The starting design is a 112-residue nanobody with no settled place on its target, a lasso peptide biosynthesis PqqD family chaperone from Oscillatoriales. Nothing here is measured in a lab: the structures are computed, and each effect is judged by a predicted score for the interface.

Target sequence: MITQQSVVTIAPDRLASELEGEMVVLDLKSGAYYGLNEVGTDIWKAIEEPKSVSEVIEIVVTKYDVEKEQCKQDTIALLQELEATGLIEVKDAAMA

Starting nanobody: EVQLVESGGGLVQAGGSLRLSCVASGIDELPPSMAWYRQPPGNERDWVATIGLAITAYADSVKGRFTVSRDNAKNTLYLQMNSLEPEDTATYYCWDEYREIWGQGTLVTVSS

A model of the two together, with the target as the first chain:
Amino acid sequence: MITQQSVVTIAPDRLASELEGEMVVLDLKSGAYYGLNEVGTDIWKAIEEPKSVSEVIEIVVTKYDVEKEQCKQDTIALLQELEATGLIEVKDAAMA
Amino acid sequence: EVQLVESGGGLVQAGGSLRLSCVASGIDELPPSMAWYRQPPGNERDWVATIGLAITAYADSVKGRFTVSRDNAKNTLYLQMNSLEPEDTATYYCWDEYREIWGQGTLVTVSS
């Protein structure tokens, strides 16, 4: 379950290349081929270093000039999609 | 009543391109995730591509040649098909996963 304190990172074994402003990602294990839209590309680039979900939300809010609560909900939905697809990993903020 | 109507199919020679459209009516906006499937003559319906909120995903057989996209203002899903091969011959359907509805299909025939 993703929370604002969760930390997101790019999943291992992915090759990514940007083509005309949109990221293209290859899953080396499965050979699956993914494209990311403009928002997805921005998120991907932002989490090349691990970031909290709250940090990702702030990046999106700043760039896209949307209401903060709407942006939070939309960003969490996007991150859930990326996690479900296997493109990112999500870790709880509670570190041991 | 929600309906999906595909268009843009036709006869094209190998190496050619087509752009398919799927217009959704009876709703204000496309659902977060939609997909294209195709059914070759005499075969089962196969997954082709999915578009979500941030991602697109493609079957191995079409990667690099097909591009799925959407225009939410027009409630329209697109499939750009390049470098078509005879094996791409099929009836193409759009799929709304949340409502579990199919379009009526549009026939694509790729000749050698």

Numbering runs sequentially along each chain, not by an antibody scheme. Substitutions are always in the binder, and the chaperone's residues are marked "target".

The first variant is G52->H, in CDR2, where the glycine has no reliable contacts. Predicted affinity falls. The histidine version also lacks a settled pose, so no contact explains the drop.

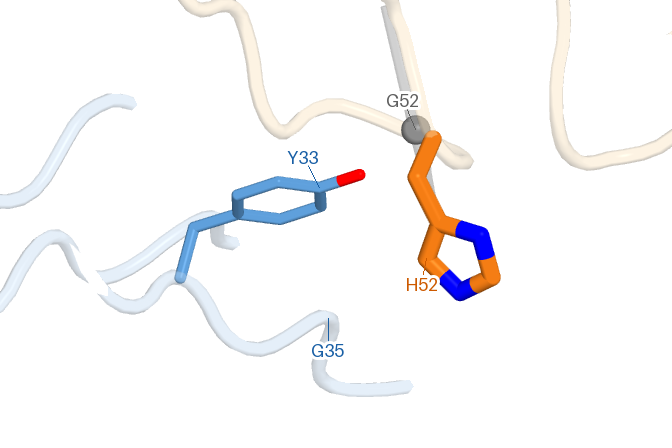
G52->H with target Y33 and G35, the old binder laid onto the new pose; close-ups show the old side chain in gray, the new in orange and target residues in blue. Dashes in these pictures mark polar contacts in a single prediction; the text counts only contacts that most of the models share.

L53->Y + A54->Q enlarges the next two CDR2 residues, neither of which has a defined partner. The pair is inferior by the score. Placement remains uncertain, and the two effects cannot be separated.

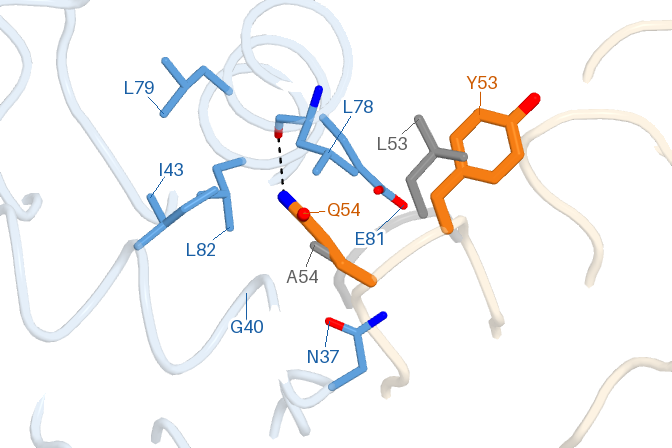
L53->Y + A54->Q with target N37, L78, E81 and L82.

G52->K + A54->N puts a positive charge and an amide into the same unanchored loop. This is predicted to be damaging, again without a dependable pose to show why.

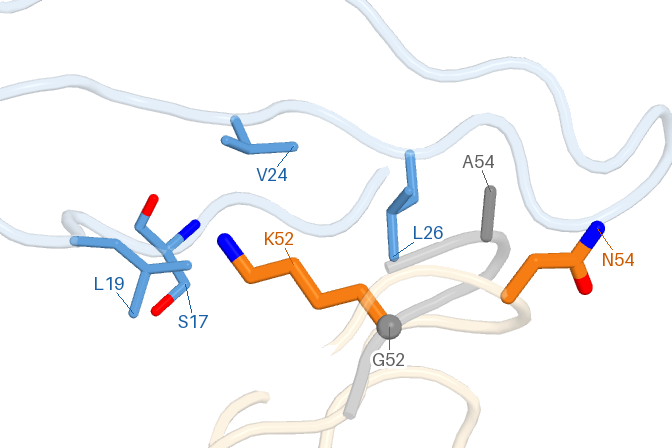
G52->K + A54->N with target S17, L19, V24 and L26, the old binder laid onto the new pose.

I55->H replaces a hydrophobic CDR2 side chain, so far without known contacts, with a more polar ring. Predicted affinity drops. Losing hydrophobic surface may matter, but the model is too uncertain to tell.

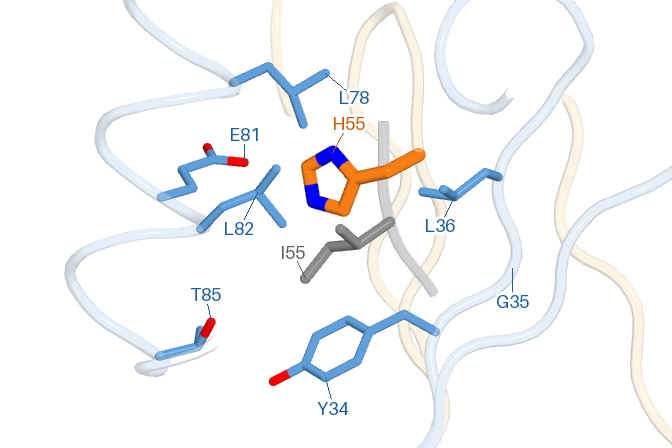
I55->H with target Y34, L36, L78, E81 and L82.

A57->V adds a branch to another CDR2 residue with no established partner. The score hardly moves and the pose stays unresolved. The starting design remains the running best.

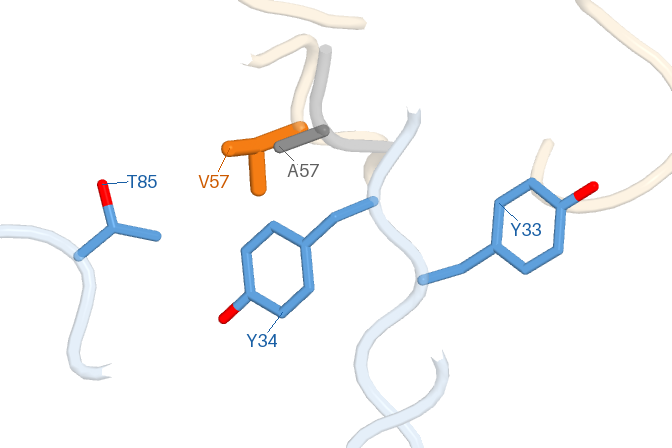
A57->V with target Y33, Y34 and T85.

T56->Y exchanges a small CDR2 residue, likewise unplaced, for an aromatic one. It is predicted to be advantageous and becomes the running best. A defined pose appears: Y56 hydrogen-bonds to target E22, rests against target E22, G35 and L36, and makes a backbone-to-backbone hydrogen bond with target G35. These are all strand residues. A glycine leaves room for a ring to lie across a strand, which plausibly helps hold the two backbones together.

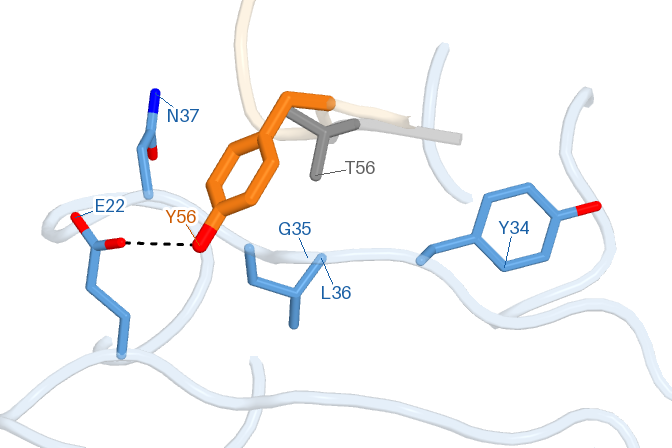
T56->Y with target E22, G35 and L36.

A54->N comes next. In the running best, A54 uses its backbone to hydrogen-bond with the backbone of target N37, in a loop, and with target E81, in a helix. The variant is inferior by the score, and the pose becomes uncertain. The larger side chain may not fit the loop as it now sits.

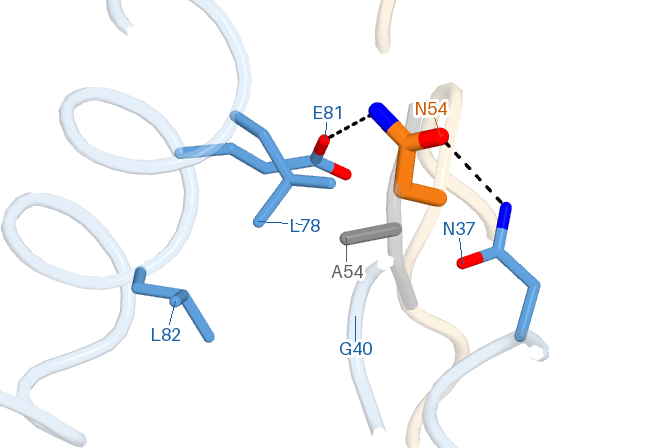
A54->N with target N37, L78 and E81.

L53->N alters a leucine that lies against target A77 and L78 and makes backbone hydrogen bonds to target N37 and E81. Predicted affinity falls steeply. The defined pose is lost, suggesting that this arrangement depends on hydrophobic packing that asparagine cannot supply.

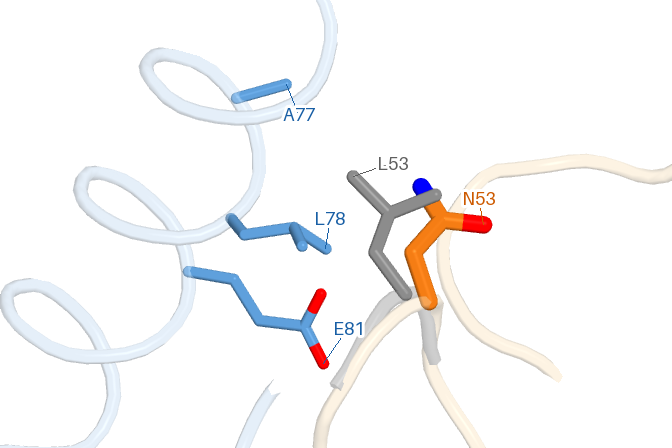
L53->N with target A77, L78 and E81.

G52->S + Y56->F changes a glycine that only grazes target E81 and removes the hydroxyl from the tyrosine lying on target E22, G35 and L36. The combination is predicted to be severely damaging, leaving no reliable pose. Loss of the hydrogen bond to target E22 is one possible cause, but the serine could equally be responsible.

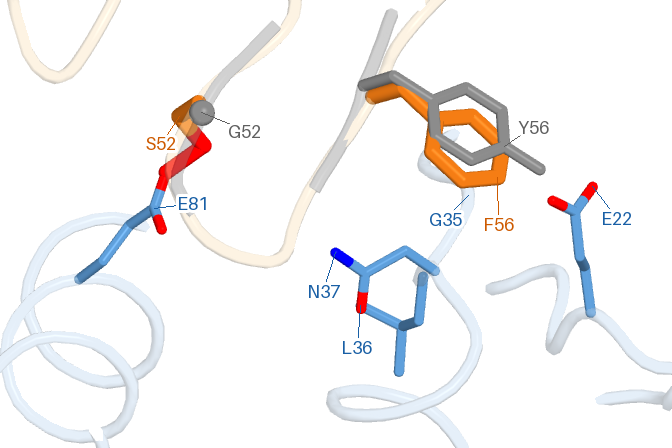
G52->S + Y56->F with target E22, G35, L36 and E81.

A54->N + A57->G changes the alanine bonded through its backbone to target N37 and E81, and another that just brushes target Y33. Predicted affinity rises, and both substitutions enter the running best. N54 keeps the backbone pairing with target N37, adds another hydrogen bond to it, and packs against target N37 and L78. G57 only skims target Y33 and Y34.

Elsewhere, binder Y58 pairs backbones with target Y33, and framework W47 settles on target A32 and Y34. Binder L53 gives up its packing on target A77 and L78 and its bond to target N37. Since A54->N alone scored worse on the same background, the glycine seems to let the loop shift and accommodate the asparagine. A57->G is not tested alone.

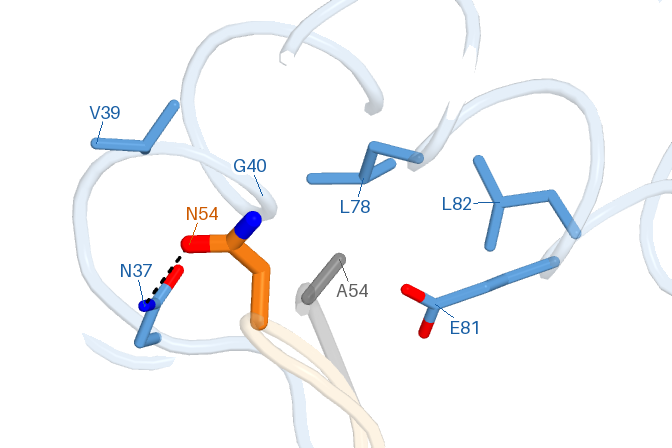
A54->N, from the A54->N + A57->G variant, with target N37, L78 and E81.

L53->N is tried on this new background, where the leucine makes only glancing contact with target N37 and E81. It is predicted to be tolerated, with no real gain, and is not kept. N53 makes a backbone hydrogen bond to target N37. A substitution that was very costly before is now neutral, probably because the leucine has already left its packing site.

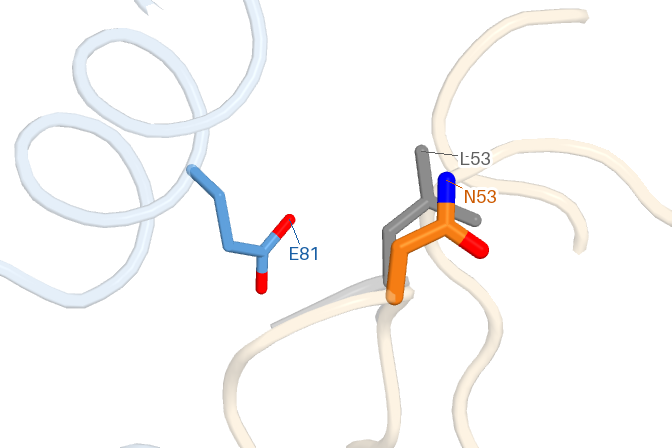
L53->N with target E81.

I55->Y enlarges a side chain that sits between strand and helix, on target Y34, L36 and E81. By the score, the variant is inferior. The tyrosine retains those neighbours and reaches target L78 and T85, while binder S33 comes against target E81. The added contacts do not explain the loss; the ring may be too bulky for a comfortable fit.

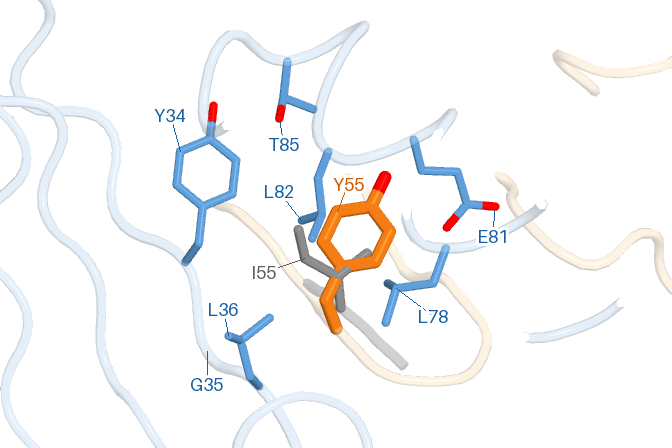
I55->Y with target Y34, L36, L78, E81 and T85.

G52->M gives a long side chain to the glycine at the fringe of target E81. This is predicted to be advantageous and is carried into the running best. M52 lies along the helix on target E81 and T85. The backbones of binder L53 and N54 gain hydrogen bonds to target E81, and binder I55 reaches target L82. A flexible, nonpolar chain can cover the carbon-rich parts of glutamate and threonine, which may seat the whole loop more firmly.

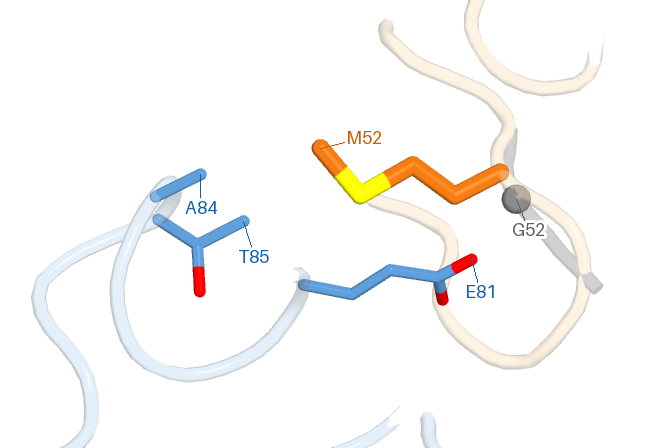
G52->M with target E81, A84 and T85.

G57->V puts a branched side chain where glycine lightly touches target Y33 and Y34. Predicted affinity falls sharply and the pose is no longer dependable. Between the backbone-paired binder residues Y56 and Y58, valine probably crowds the strand or restricts the loop. Its earlier neutrality here came when there was no settled interface to disturb.

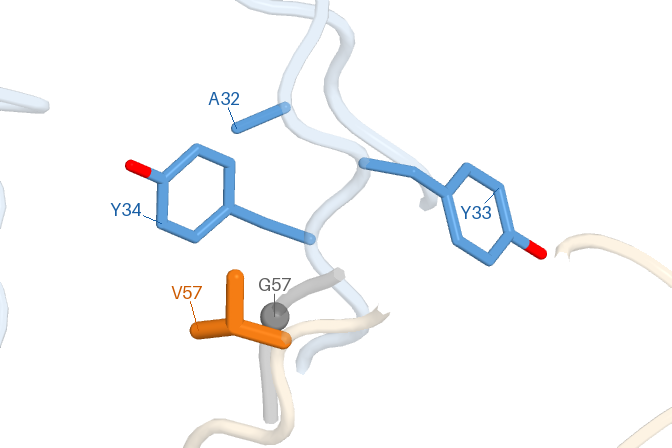
G57->V with target A32, Y33 and Y34.

L53->N + I55->V changes a leucine held by a backbone hydrogen bond to target E81 and an isoleucine packed on target Y34, E81 and L82. The score is essentially level, so the running best stands. N53 preserves the backbone bond, which needs no particular side chain. V55 rests on target Y34 and L36 and adds its own backbone bond to target E81.

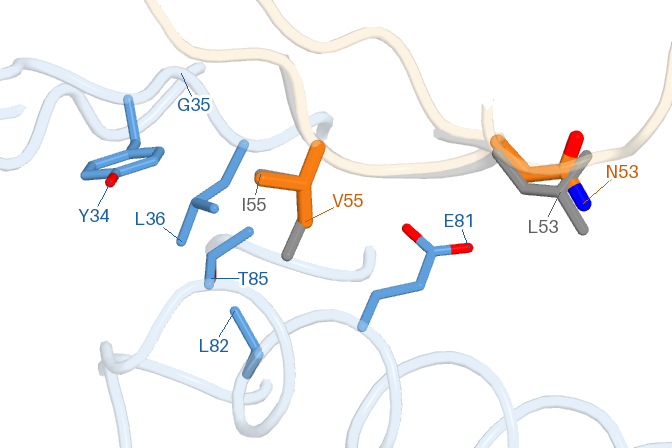
L53->N + I55->V with target Y34, L36, E81 and L82.

P31->A + L53->N combines a change at a CDR1 proline that has no persistent target contact with one at the leucine bonded to target E81. The pair is predicted to be tolerated but is not adopted. A31 also makes no lasting contact and N53 keeps the backbone bond, so neither side chain appears to contribute much.

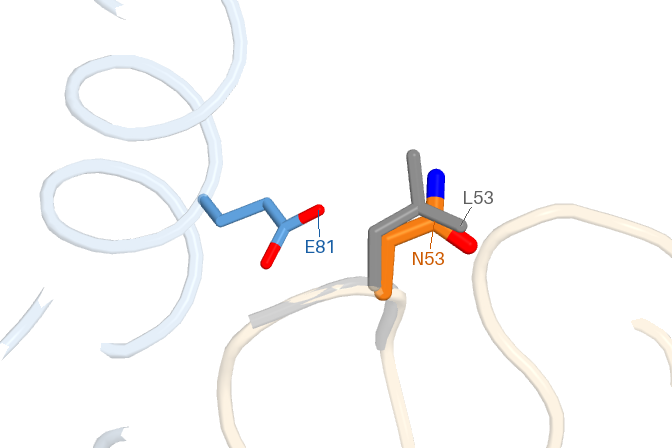
L53->N, from the P31->A + L53->N variant, with target E81.

I55->V alone trims one carbon from the residue packed on target Y34, E81 and L82. Predicted affinity holds steady, and isoleucine stays. The valine packs on target L36 and makes a backbone hydrogen bond to target E81, which may offset the packing it gives up.

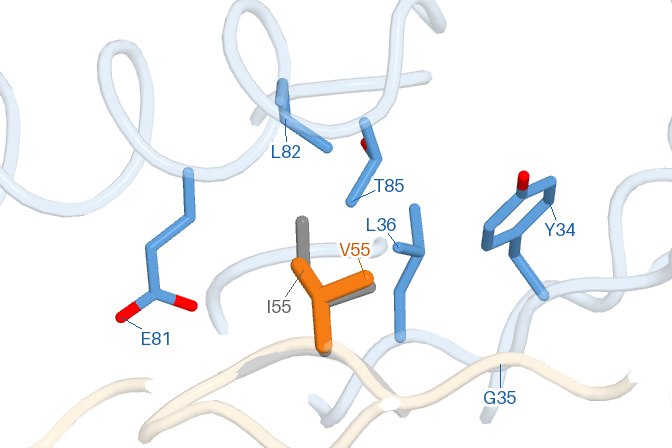
I55->V with target Y34, L36, E81 and L82.

The overall best design carries G52->M + A54->N + T56->Y + A57->G. It is far superior to the start by the score, and its interface is predicted with confidence.

Final nanobody: EVQLVESGGGLVQAGGSLRLSCVASGIDELPPSMAWYRQPPGNERDWVATIMLNIYGYADSVKGRFTVSRDNAKNTLYLQMNSLEPEDTATYYCWDEYREIWGQGTLVTVSS

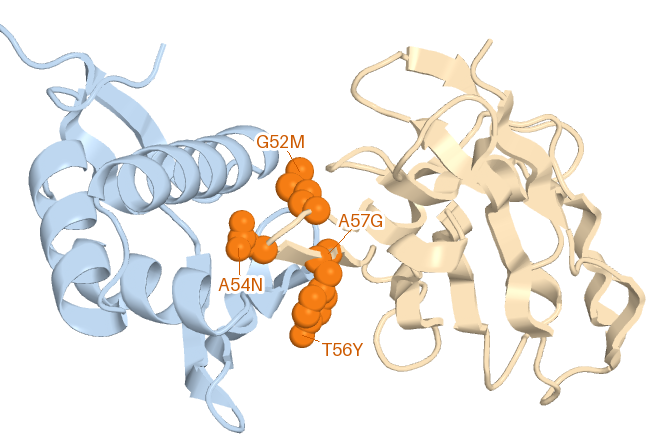
The whole final complex, with the target in pale blue, the binder in pale orange and side chains that differ from the start as orange spheres.

For this target, the predictions favor a CDR2 that pairs with a strand while leaning on the neighbouring helix. Binder N54, Y56 and Y58 make backbone hydrogen bonds with target N37, G35 and Y33, respectively. Around them, framework W47 packs on target A32 and Y34, D60 on target G31 and K63 on target Y33, though these positions and Y58 are never varied.

On the strand side, the favored side chains are tyrosine at binder position 56, lying over target G35, and glycine at 57. The tyrosine's early bond to target E22 is not among the final contacts, so the need for its hydroxyl is unsettled. Asparagine at 54 engages target N37 and L78, but is favored only alongside G57. Toward the helix, the predictions favor methionine at 52 against target E81 and T85, and a medium aliphatic residue, isoleucine or valine, at 55. Position 53 accepts leucine or asparagine once it works mainly through its backbone.

The choices predicted to lower affinity include rings at 55, valine at 57 in the docked loop, and asparagine at 53 while that position still packs on the helix. Histidine at 52 also scores worse, though only in a design without a settled pose, and lysine and serine there appear only in losing pairs.